# Substitutions in a minibinder against a pyridoxamine 5'-phosphate oxidase family protein

Bacterial target sequence: MATWAEFAHDDPDLAERARALLYRSGSGEALLATVRGETPPRIHPIAVAVIDDGLYAFILPSPKLTDLEGDGRFALHSYPDPRVPHELQIRGRVRRVDPNKQAALAKTWPFDVGSSPAFEFLIENLVIGVRADRQSWPPRYSSWPRRRNLS

Starting binder sequence: MSEEEMLRRYLRIMLEYFEMLEFEGEDDEDYQQAMELYEELQEAIKEGASVSELLQILFKFFQ

Co-folded model of the target and the binder:
């Protein structure tokens, strides 16, 4: 698994495209899927940000916080835009941000996050699908880590 | 986005998600949290809160 910085260092063009999809509305946003063991996944809209060296979110007390603290597996999907047929999916695990870093992140966050814990999303795999227009099929896919294709 | 555009967008997202949670039922913990935030927004509107103040409340839904 990699931090956003490690991913961006390895594939800066793909990282820039991924960031643009997280920010396509003008603000960092996504759908977050969380799990805990055998419990069915839950999905919730969240605010995210790419700051310096990582991809982060603040998570208030909630069922999704329990999932992240008890399990830590996640998926993020770009928030859908029916006018633009491009999509991003990220999967991996979260880690809790230490208190000093959390305080620094809170200062740059677009709204007051109070004492909510912060998590960093560590990337296991990432996929972008792009269609030239709404009628094109299949999408052109790009992924990280790169798929090993022997064609 | 302006603050007004953000309020319109994120309020719509929150309301759509809240309506789906309401269909799931009143005992759902996600529904209960969304209801508390919705009530907080309604009270702030009655008290004449600014767009910025409304956004501050609304962004709790996205944490």
């Amino acid at each position: 698994m990699a931090t956003w910085a490690e991913f961006a260092h390895d594939d800066p063009d793909l990282a820039e495209r991924a960031r643009a999809l997280l920010y396509r509305s003008g603000s960092g946003e996504a759908l977050l899927a969380t799990v805990r063991g055998e419990t069915p996944p839950r999905i919730h809209p969240i605010a995210v940000a790419v700051i310096d060296d990582g991809l982060y979110a603040f998570i208030l007390p909630s069922p999704k916080l329990t999932d992240l603290e008890g399990d830590g597996r996640f998926a993020l999907h770009s928030y859908p835009d029916p006018r633009v047929p491009h999509e991003l999916q990220i999967r991996g695990r979260v880690r809790r941000v230490d208190p000093n870093k959390q305080a620094a992140l809170a200062k740059t966050w677009p709204f007051d996050v109070g004492s909510s814990p912060a998590f960093e999303f560590l990337i296991e795999n990432l996929v972008i699908g792009v269609r030239a227009d709404r009628q094109s099929w299949p999408p052109r896919y790009s992924s990280w880590p790169r798929r090993r294709n022997l064609s | 986005m302006s603050e007004e555009e953000m309020l319109r967008r994120y309020l719509r997202i929150m309301l759509e998600y809240f309506e789906m949670l309401e269909f799931e039922g009143e005992d759902d913990e996600d529904y209960q949290q969304a209801m508390e935030l919705y009530e907080e927004l309604q009270e702030a509107i009655k008290e004449g809160a600014s767009v910025s103040e409304l956004l501050q409340i609304l962004f709790k839904f996205f944490q």

All structures and effects reported here were predicted computationally, and none was measured.

## p.Tyr10Leu and p.Tyr17Ile

In binder helix 1, Tyr10 hydrogen-bonded to target Glu29, while Tyr17 lay against target His44 and Pro45 and hydrogen-bonded to His44 and the Ile43 backbone. The variant was predicted to be a much weaker binder than the starting baseline. It could not be placed reliably, perhaps because neither aliphatic side chain could replace those hydrogen bonds.

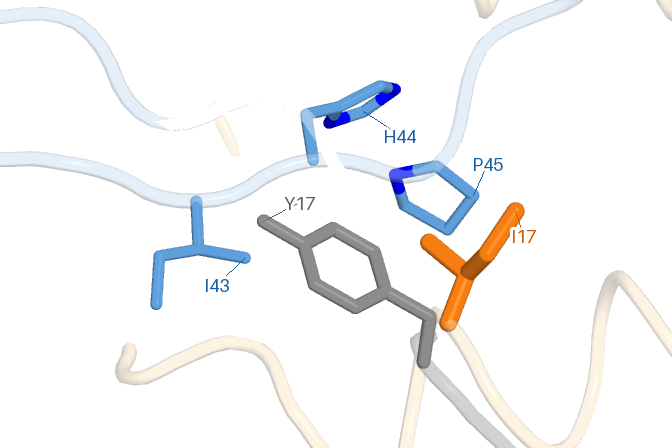
p.Tyr17Ile overlaid on the baseline pose near target Ile43, His44 and Pro45, with the old side chain gray, the new one orange and target residues blue. The close-ups each come from a single predicted structure, whose polar contacts are dashed; the text goes by what most predictions agree on, which may be fewer bonds.

## p.Phe59Tyr, p.Phe61Ser and p.Gln63Lys

In helix 3, Phe59 touched target Phe111, and Phe61 touched target His44 and Pro45. The terminal Gln63 contacted target Leu60, Phe111, Val113, Lys64 and Ser116. Predicted binding after these substitutions was far worse than the baseline's. No dependable pose emerged; added polarity may have suited this largely nonpolar surface poorly.

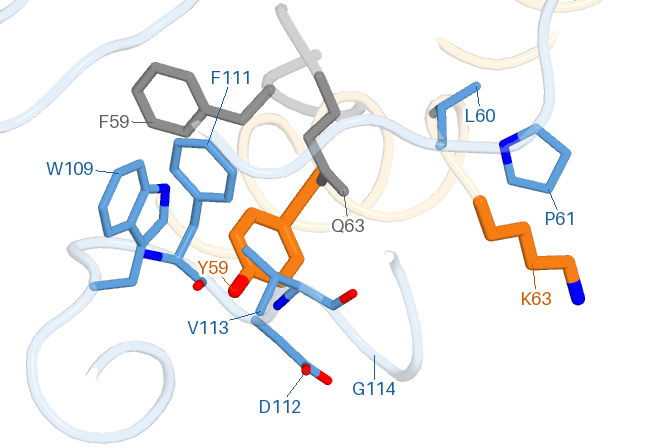
p.Gln63Lys and p.Phe59Tyr overlaid on the baseline pose near target Leu60, Phe111 and Val113.

## p.Tyr17Trp

This substitution enlarged the ring that met target Ile43, His44 and Pro45. The binder's modelled hold on the target was stronger, and the design became the baseline. Trp17 gave up the tyrosine's hydrogen bonds but kept those neighbours, reached target Leu31 and hydrogen-bonded to target Tyr79. The indole probably covered more nonpolar surface while still offering a donor. Binder Leu55 and Lys60 also gained contacts with target Phe111 and Leu60, respectively.

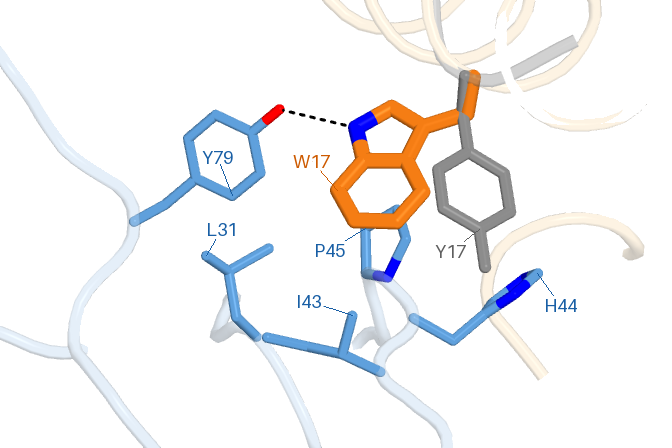
p.Tyr17Trp among target Leu31, Ile43, His44, Pro45 and Tyr79.

## p.Phe61Gln

Phe61 rested on target His44 and Pro45, with a backbone hydrogen bond to His44. For this substitution, the prediction was greatly weakened binding relative to the baseline. Gln61 only grazed Pro45, and the bond between binder Trp17 and target Tyr79 disappeared. In this background, the ring may have steadied the neighbouring contacts.

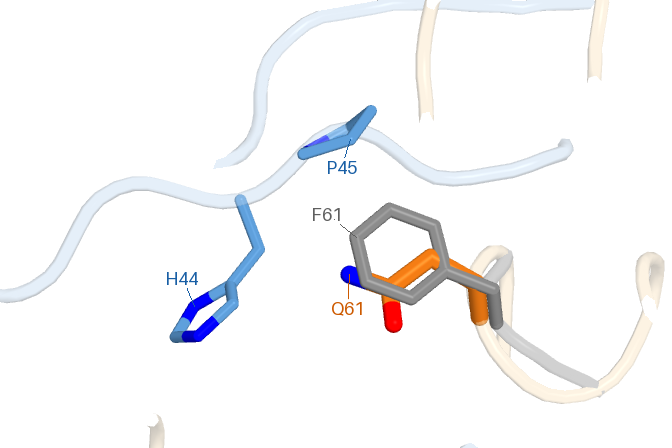
p.Phe61Gln beside target His44 and Pro45.

## p.Leu55Arg

Leu55, in helix 3, leaned on target Phe111. The arginine variant was predicted to bind more weakly than the baseline. Arg55 merely brushed target Pro110, and binder Trp17 lost its hydrogen bond. A charged side chain was probably a poorer match for this nonpolar patch.

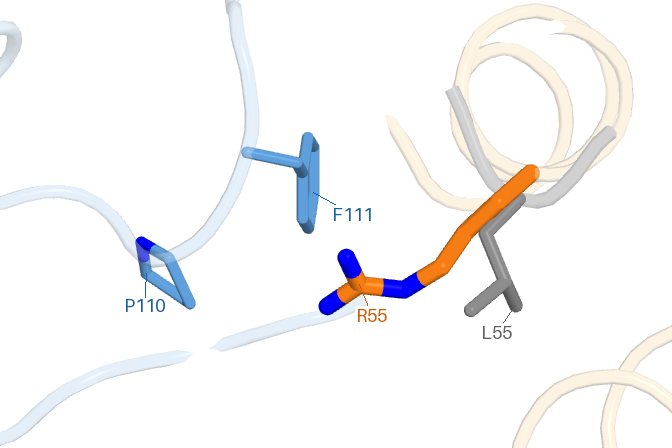
p.Leu55Arg near target Pro110 and Phe111.

## p.Met1Glu and p.Asp30Met

Met1 touched target Ser25 and Gly26; Asp30, in helix 2, touched target Pro63 and formed a salt bridge with target Arg42. Computed binding fell far below the baseline's. The pose was uncertain. Removing the partner of Arg42 was a plausible cause, although neither substitution was tested alone.

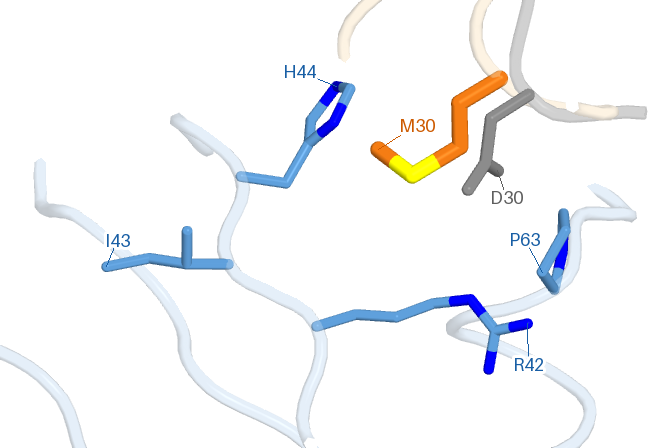
p.Asp30Met overlaid on the baseline pose near target Arg42, His44 and Pro63.

## p.Met1Asn, p.Ile13Phe and p.Phe62Val

Met1 lay by target Ser25 and Gly26, and Ile13 against target Pro45 and Tyr79. Phe62 covered target Pro45 and Ile46 and paired its backbone with Ala47. The variant's predicted hold was much weaker than the baseline's. Asn1 had no stable partner, Phe13 exchanged Pro45 for target Glu29, and Val62 kept the backbone pairing and added target contacts. Binder Trp17 and Gln56 lost hydrogen bonds, suggesting that the altered shapes disturbed the surrounding fit.

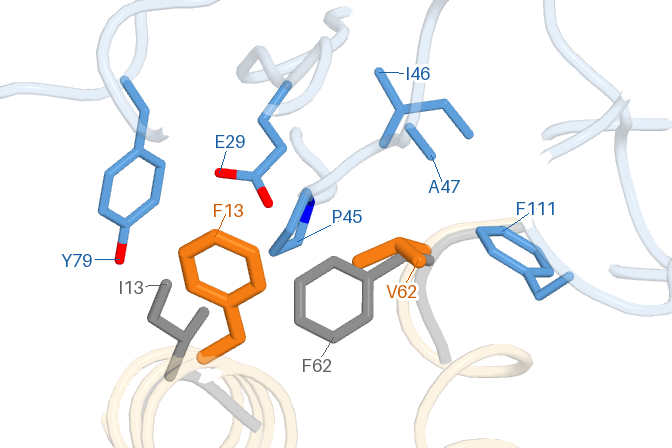
p.Phe62Val and p.Ile13Phe near target Glu29, Pro45, Ile46, Ala47 and Tyr79.

## p.Met1Gly, p.Arg9Val and p.Phe61Met

Met1 and Arg9 both touched target Ser25, Arg9 formed a salt bridge with target Glu29, and Phe61 met target His44 and Pro45. The prediction was a large loss of binding against the baseline. No trustworthy complex was obtained, possibly in part because valine could not pair with the target carboxylate.

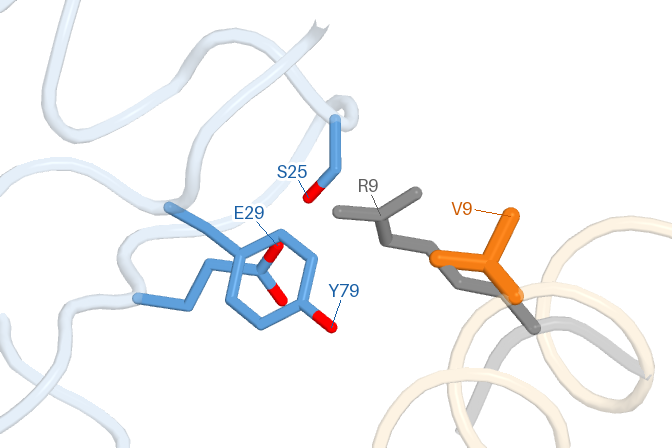
p.Arg9Val near target Ser25, Glu29 and Tyr79.

## p.Arg9Thr and p.Gln33Leu

Arg9 paired with target Glu29, while Gln33, in helix 2, touched target Ser62 and hydrogen-bonded to the Pro61 backbone. This variant was expected to be a far weaker binder than the baseline. Thr9 had no lasting target contact, and Leu33 retained only Ser62. Either lost polar interaction could have contributed.

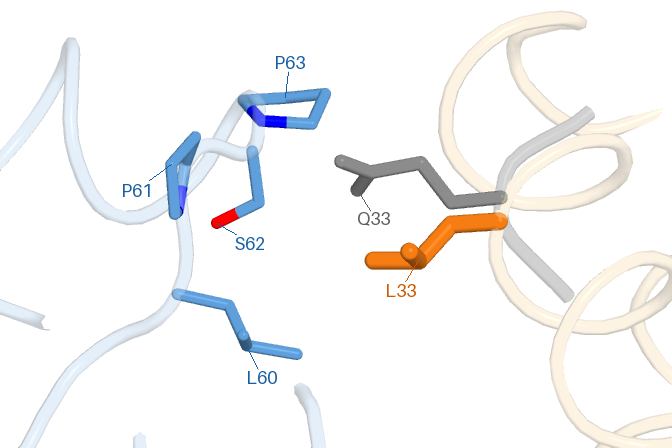
p.Gln33Leu beside target Leu60, Pro61, Ser62 and Pro63.

## p.Met1Lys, p.Asp30Glu and p.Gln63Phe

Met1 contacted target Ser25 and Gly26, Asp30 paired with target Arg42, and Gln63 lay against target Leu60 and Val113. Modelled binding was much worse than the baseline's. Lys1 hydrogen-bonded to the Ser25 backbone and Phe63 extended to target Phe58, Ile59, Phe111 and Ser116, but Glu30 lost the salt bridge despite keeping its charge. Side-chain length may therefore have mattered at position 30.

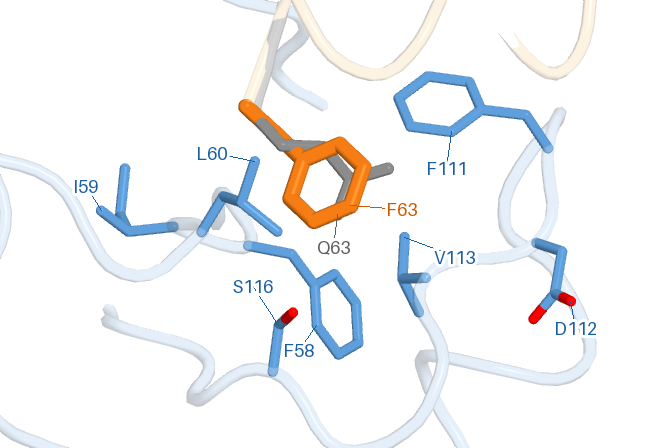
p.Gln63Phe among target Phe58, Ile59, Leu60, Phe111 and Val113.

## p.Gln56Glu and p.Gln63Glu

Gln56, in helix 3, hydrogen-bonded to the backbone of target Asp112, and Gln63 touched target Leu60 and Val113. The computed hold on the target was far weaker than the baseline's. The binder found no reliable position. Glu56 may have been repelled by Asp112, and Glu63 would have brought charge to a nonpolar site.

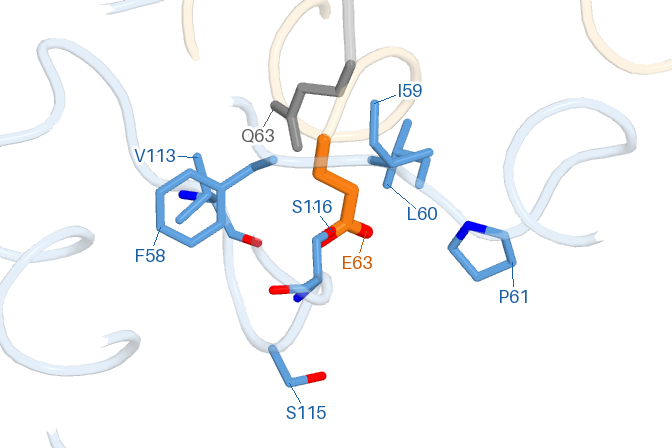
p.Gln63Glu overlaid on the baseline pose near target Phe58, Leu60, Val113 and Ser116.

## p.Lys60Ser

Binder Lys60, in helix 3, lay against target Leu60. With serine, binding was predicted to weaken relative to the baseline. Ser60 scarcely reached the leucine, and binder Leu55 left target Phe111. The lysine's long hydrocarbon stem had probably supplied useful packing.

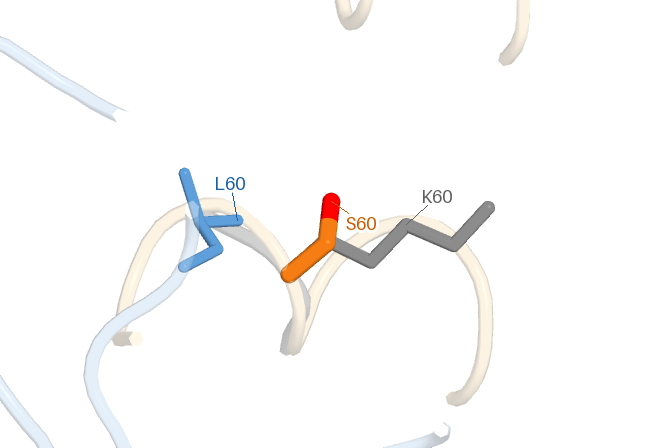
p.Lys60Ser beside target Leu60.

## p.Glu29Arg, p.Gln56Asn and p.Phe61Tyr

Binder Glu29, in helix 2, touched target Pro63; Gln56 bonded to target Asp112; and Phe61 met target His44 and Pro45. The variant was modelled as a much weaker binder than the baseline. Its placement was unresolved. Arg29 may have faced repulsion from target Arg36 and Arg42, and the shorter Asn56 may have missed its partner.

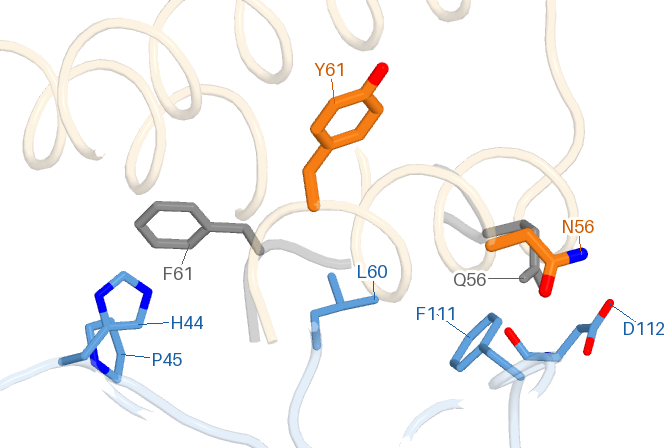
p.Phe61Tyr and p.Gln56Asn overlaid on the baseline pose near target His44, Pro45 and Asp112.

## p.Gln33Trp and p.Gln63Met

Gln33 contacted target Pro61 and Ser62, and Gln63 touched target Leu60 and Val113, with a backbone bond to Lys64. Predicted binding was better than the baseline's, and both substitutions were carried forward. Trp33 kept the hydrogen bond to the Pro61 backbone and added target His44 and Pro63, while Met63 added target Phe58 and Phe111. Binder Glu29 gained salt bridges with target Arg36 and Arg42, although binder Leu55 lost its contact. Broader nonpolar packing with the hydrogen bonds preserved was a likely explanation, but the two effects were not separated.

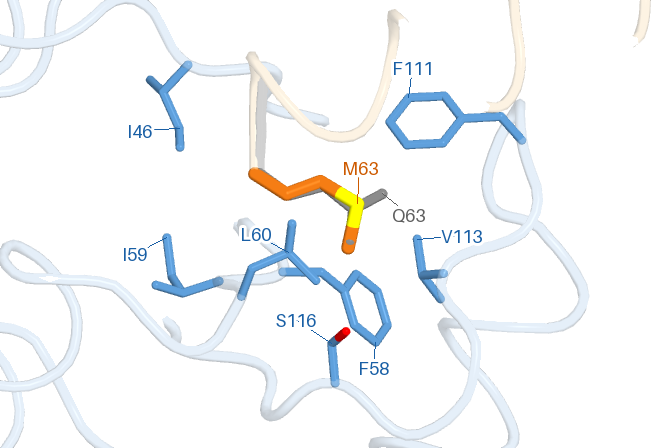
p.Gln63Met among target Ile46, Phe58, Leu60, Phe111 and Val113.

## p.Ile13Thr, p.Gln56His and p.Lys60Arg

Ile13 touched target Pro45 and Tyr79, Gln56 bonded to target Asp112, and Lys60 met target Leu60. The binder's expected hold was much weaker than that of the new baseline. Arg60 kept its contact, but Thr13 lost Pro45 and His56 hardly reached Asp112. Both binder tryptophans also shed contacts, suggesting a looser fit overall.

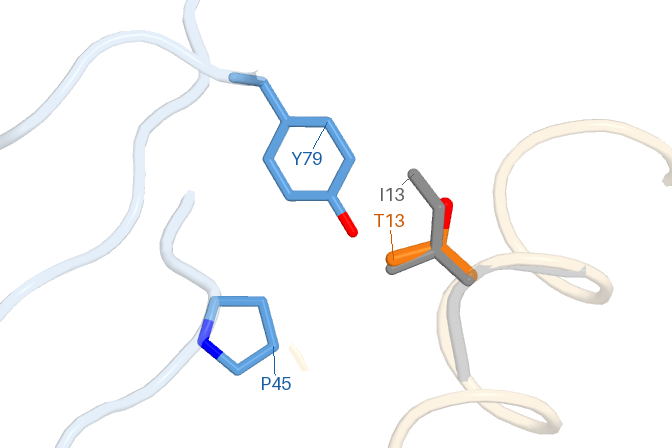
p.Ile13Thr beside target Pro45 and Tyr79.

## p.Ser2Thr, p.Leu11Lys and p.Phe61Gln

Ser2, near the amino terminus, and Leu11, in helix 1, had no persistent target contacts; Phe61 rested on target His44 and Pro45. The prediction was improved binding, and this design became the baseline. Thr2 and Lys11 stayed off the target, and Gln61 again only grazed Pro45. Binder Asp28 gained a salt bridge with target Arg42, and binder Trp33 and Phe62 reached target Leu60 and Glu29, respectively, while helix 1 lost some contacts. These shifts did not clearly explain the gain. Because p.Phe61Gln alone had been strongly unfavorable earlier, its effect apparently depended on the surrounding sequence.

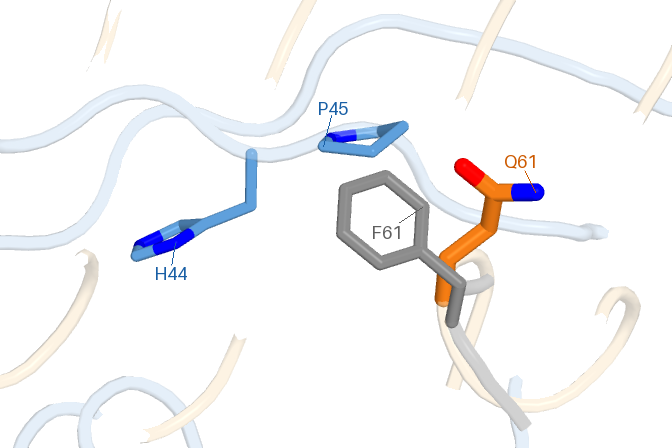
p.Phe61Gln near target His44 and Pro45.

## p.Met6Arg and p.Leu21Lys

Neither Met6 nor Leu21, both in helix 1, contacted the target consistently. The variant was predicted to bind far more weakly than the baseline. Arg6 remained off the target, and Lys21 just brushed target Ile43 and His44. The contacts did not account for the loss; the added charges may have disturbed the binder's own packing.

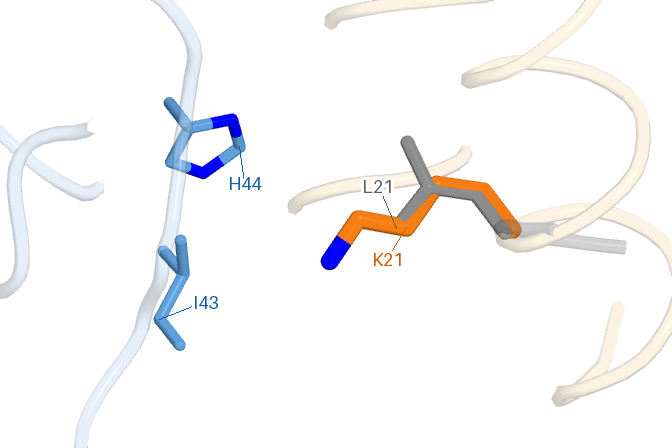
p.Leu21Lys near target Ile43 and His44.

## p.Glu29Met, p.Phe59Pro and p.Phe62Tyr

Binder Glu29 paired with target Arg36, Phe59 touched target Phe111, and Phe62 lay among target Glu29, Pro45, Ile46, Ala47 and Tyr79. Computed binding was far worse than the baseline's. No convincing pose was found. A lost salt bridge, a proline in helix 3 and a hydroxyl at a closely packed site were all possible causes.

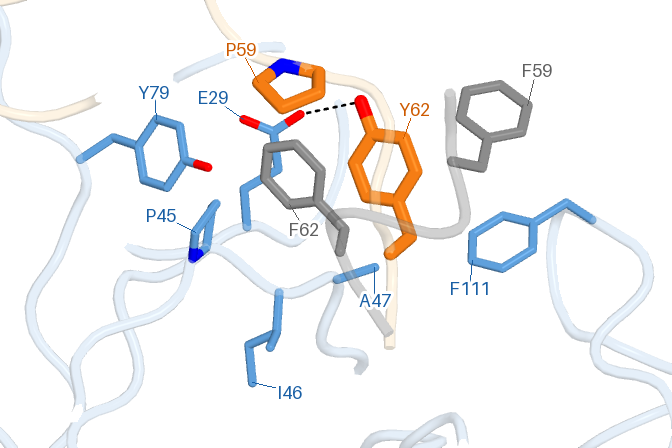
p.Phe62Tyr and p.Phe59Pro near target Pro45, Ile46, Ala47, Tyr79 and Phe111.

## Final design and target preferences

The best design carried p.Ser2Thr, p.Leu11Lys, p.Tyr17Trp, p.Gln33Trp, p.Phe61Gln and p.Gln63Met. It had a confidently modelled interface and was predicted to bind far better than the starting binder.

Final binder sequence: MTEEEMLRRYKRIMLEWFEMLEFEGEDDEDYQWAMELYEELQEAIKEGASVSELLQILFKQFM

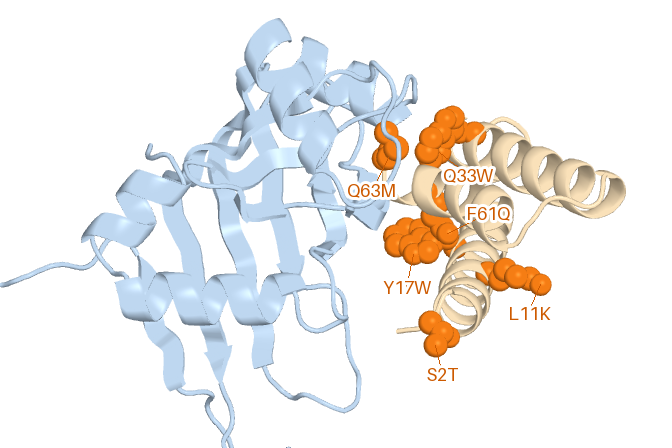
The final complex, with the target pale blue, the binder pale orange and side chains differing from the start as orange spheres.

The predictions favored large side chains that combined packing with hydrogen bonding: binder Trp17 between target Leu31, Pro45 and Tyr79, and binder Trp33 along target residues 60–63. Only the former substitution was tested alone. At the binder's carboxyl end, they favored nonpolar contact from Phe59, Phe62, Met63 and the stem of Lys60, facing target Pro45, Ile46, Phe58, Leu60, Phe111 and Val113. The preferred polar arrangement placed binder Arg9 and Tyr10 at target Glu29, acidic binder residues 28–30 at target Arg36 and Arg42, and neutral binder Gln56 at the target Asp112 backbone.

Position 61 depended on context. Otherwise, the predictions argued against arginine at binder position 55 and serine at 60. Less directly, because the substitutions came in groups, they also disfavored removing the salt bridges, charging positions 6, 21, 56 or 63, and placing proline in helix 3.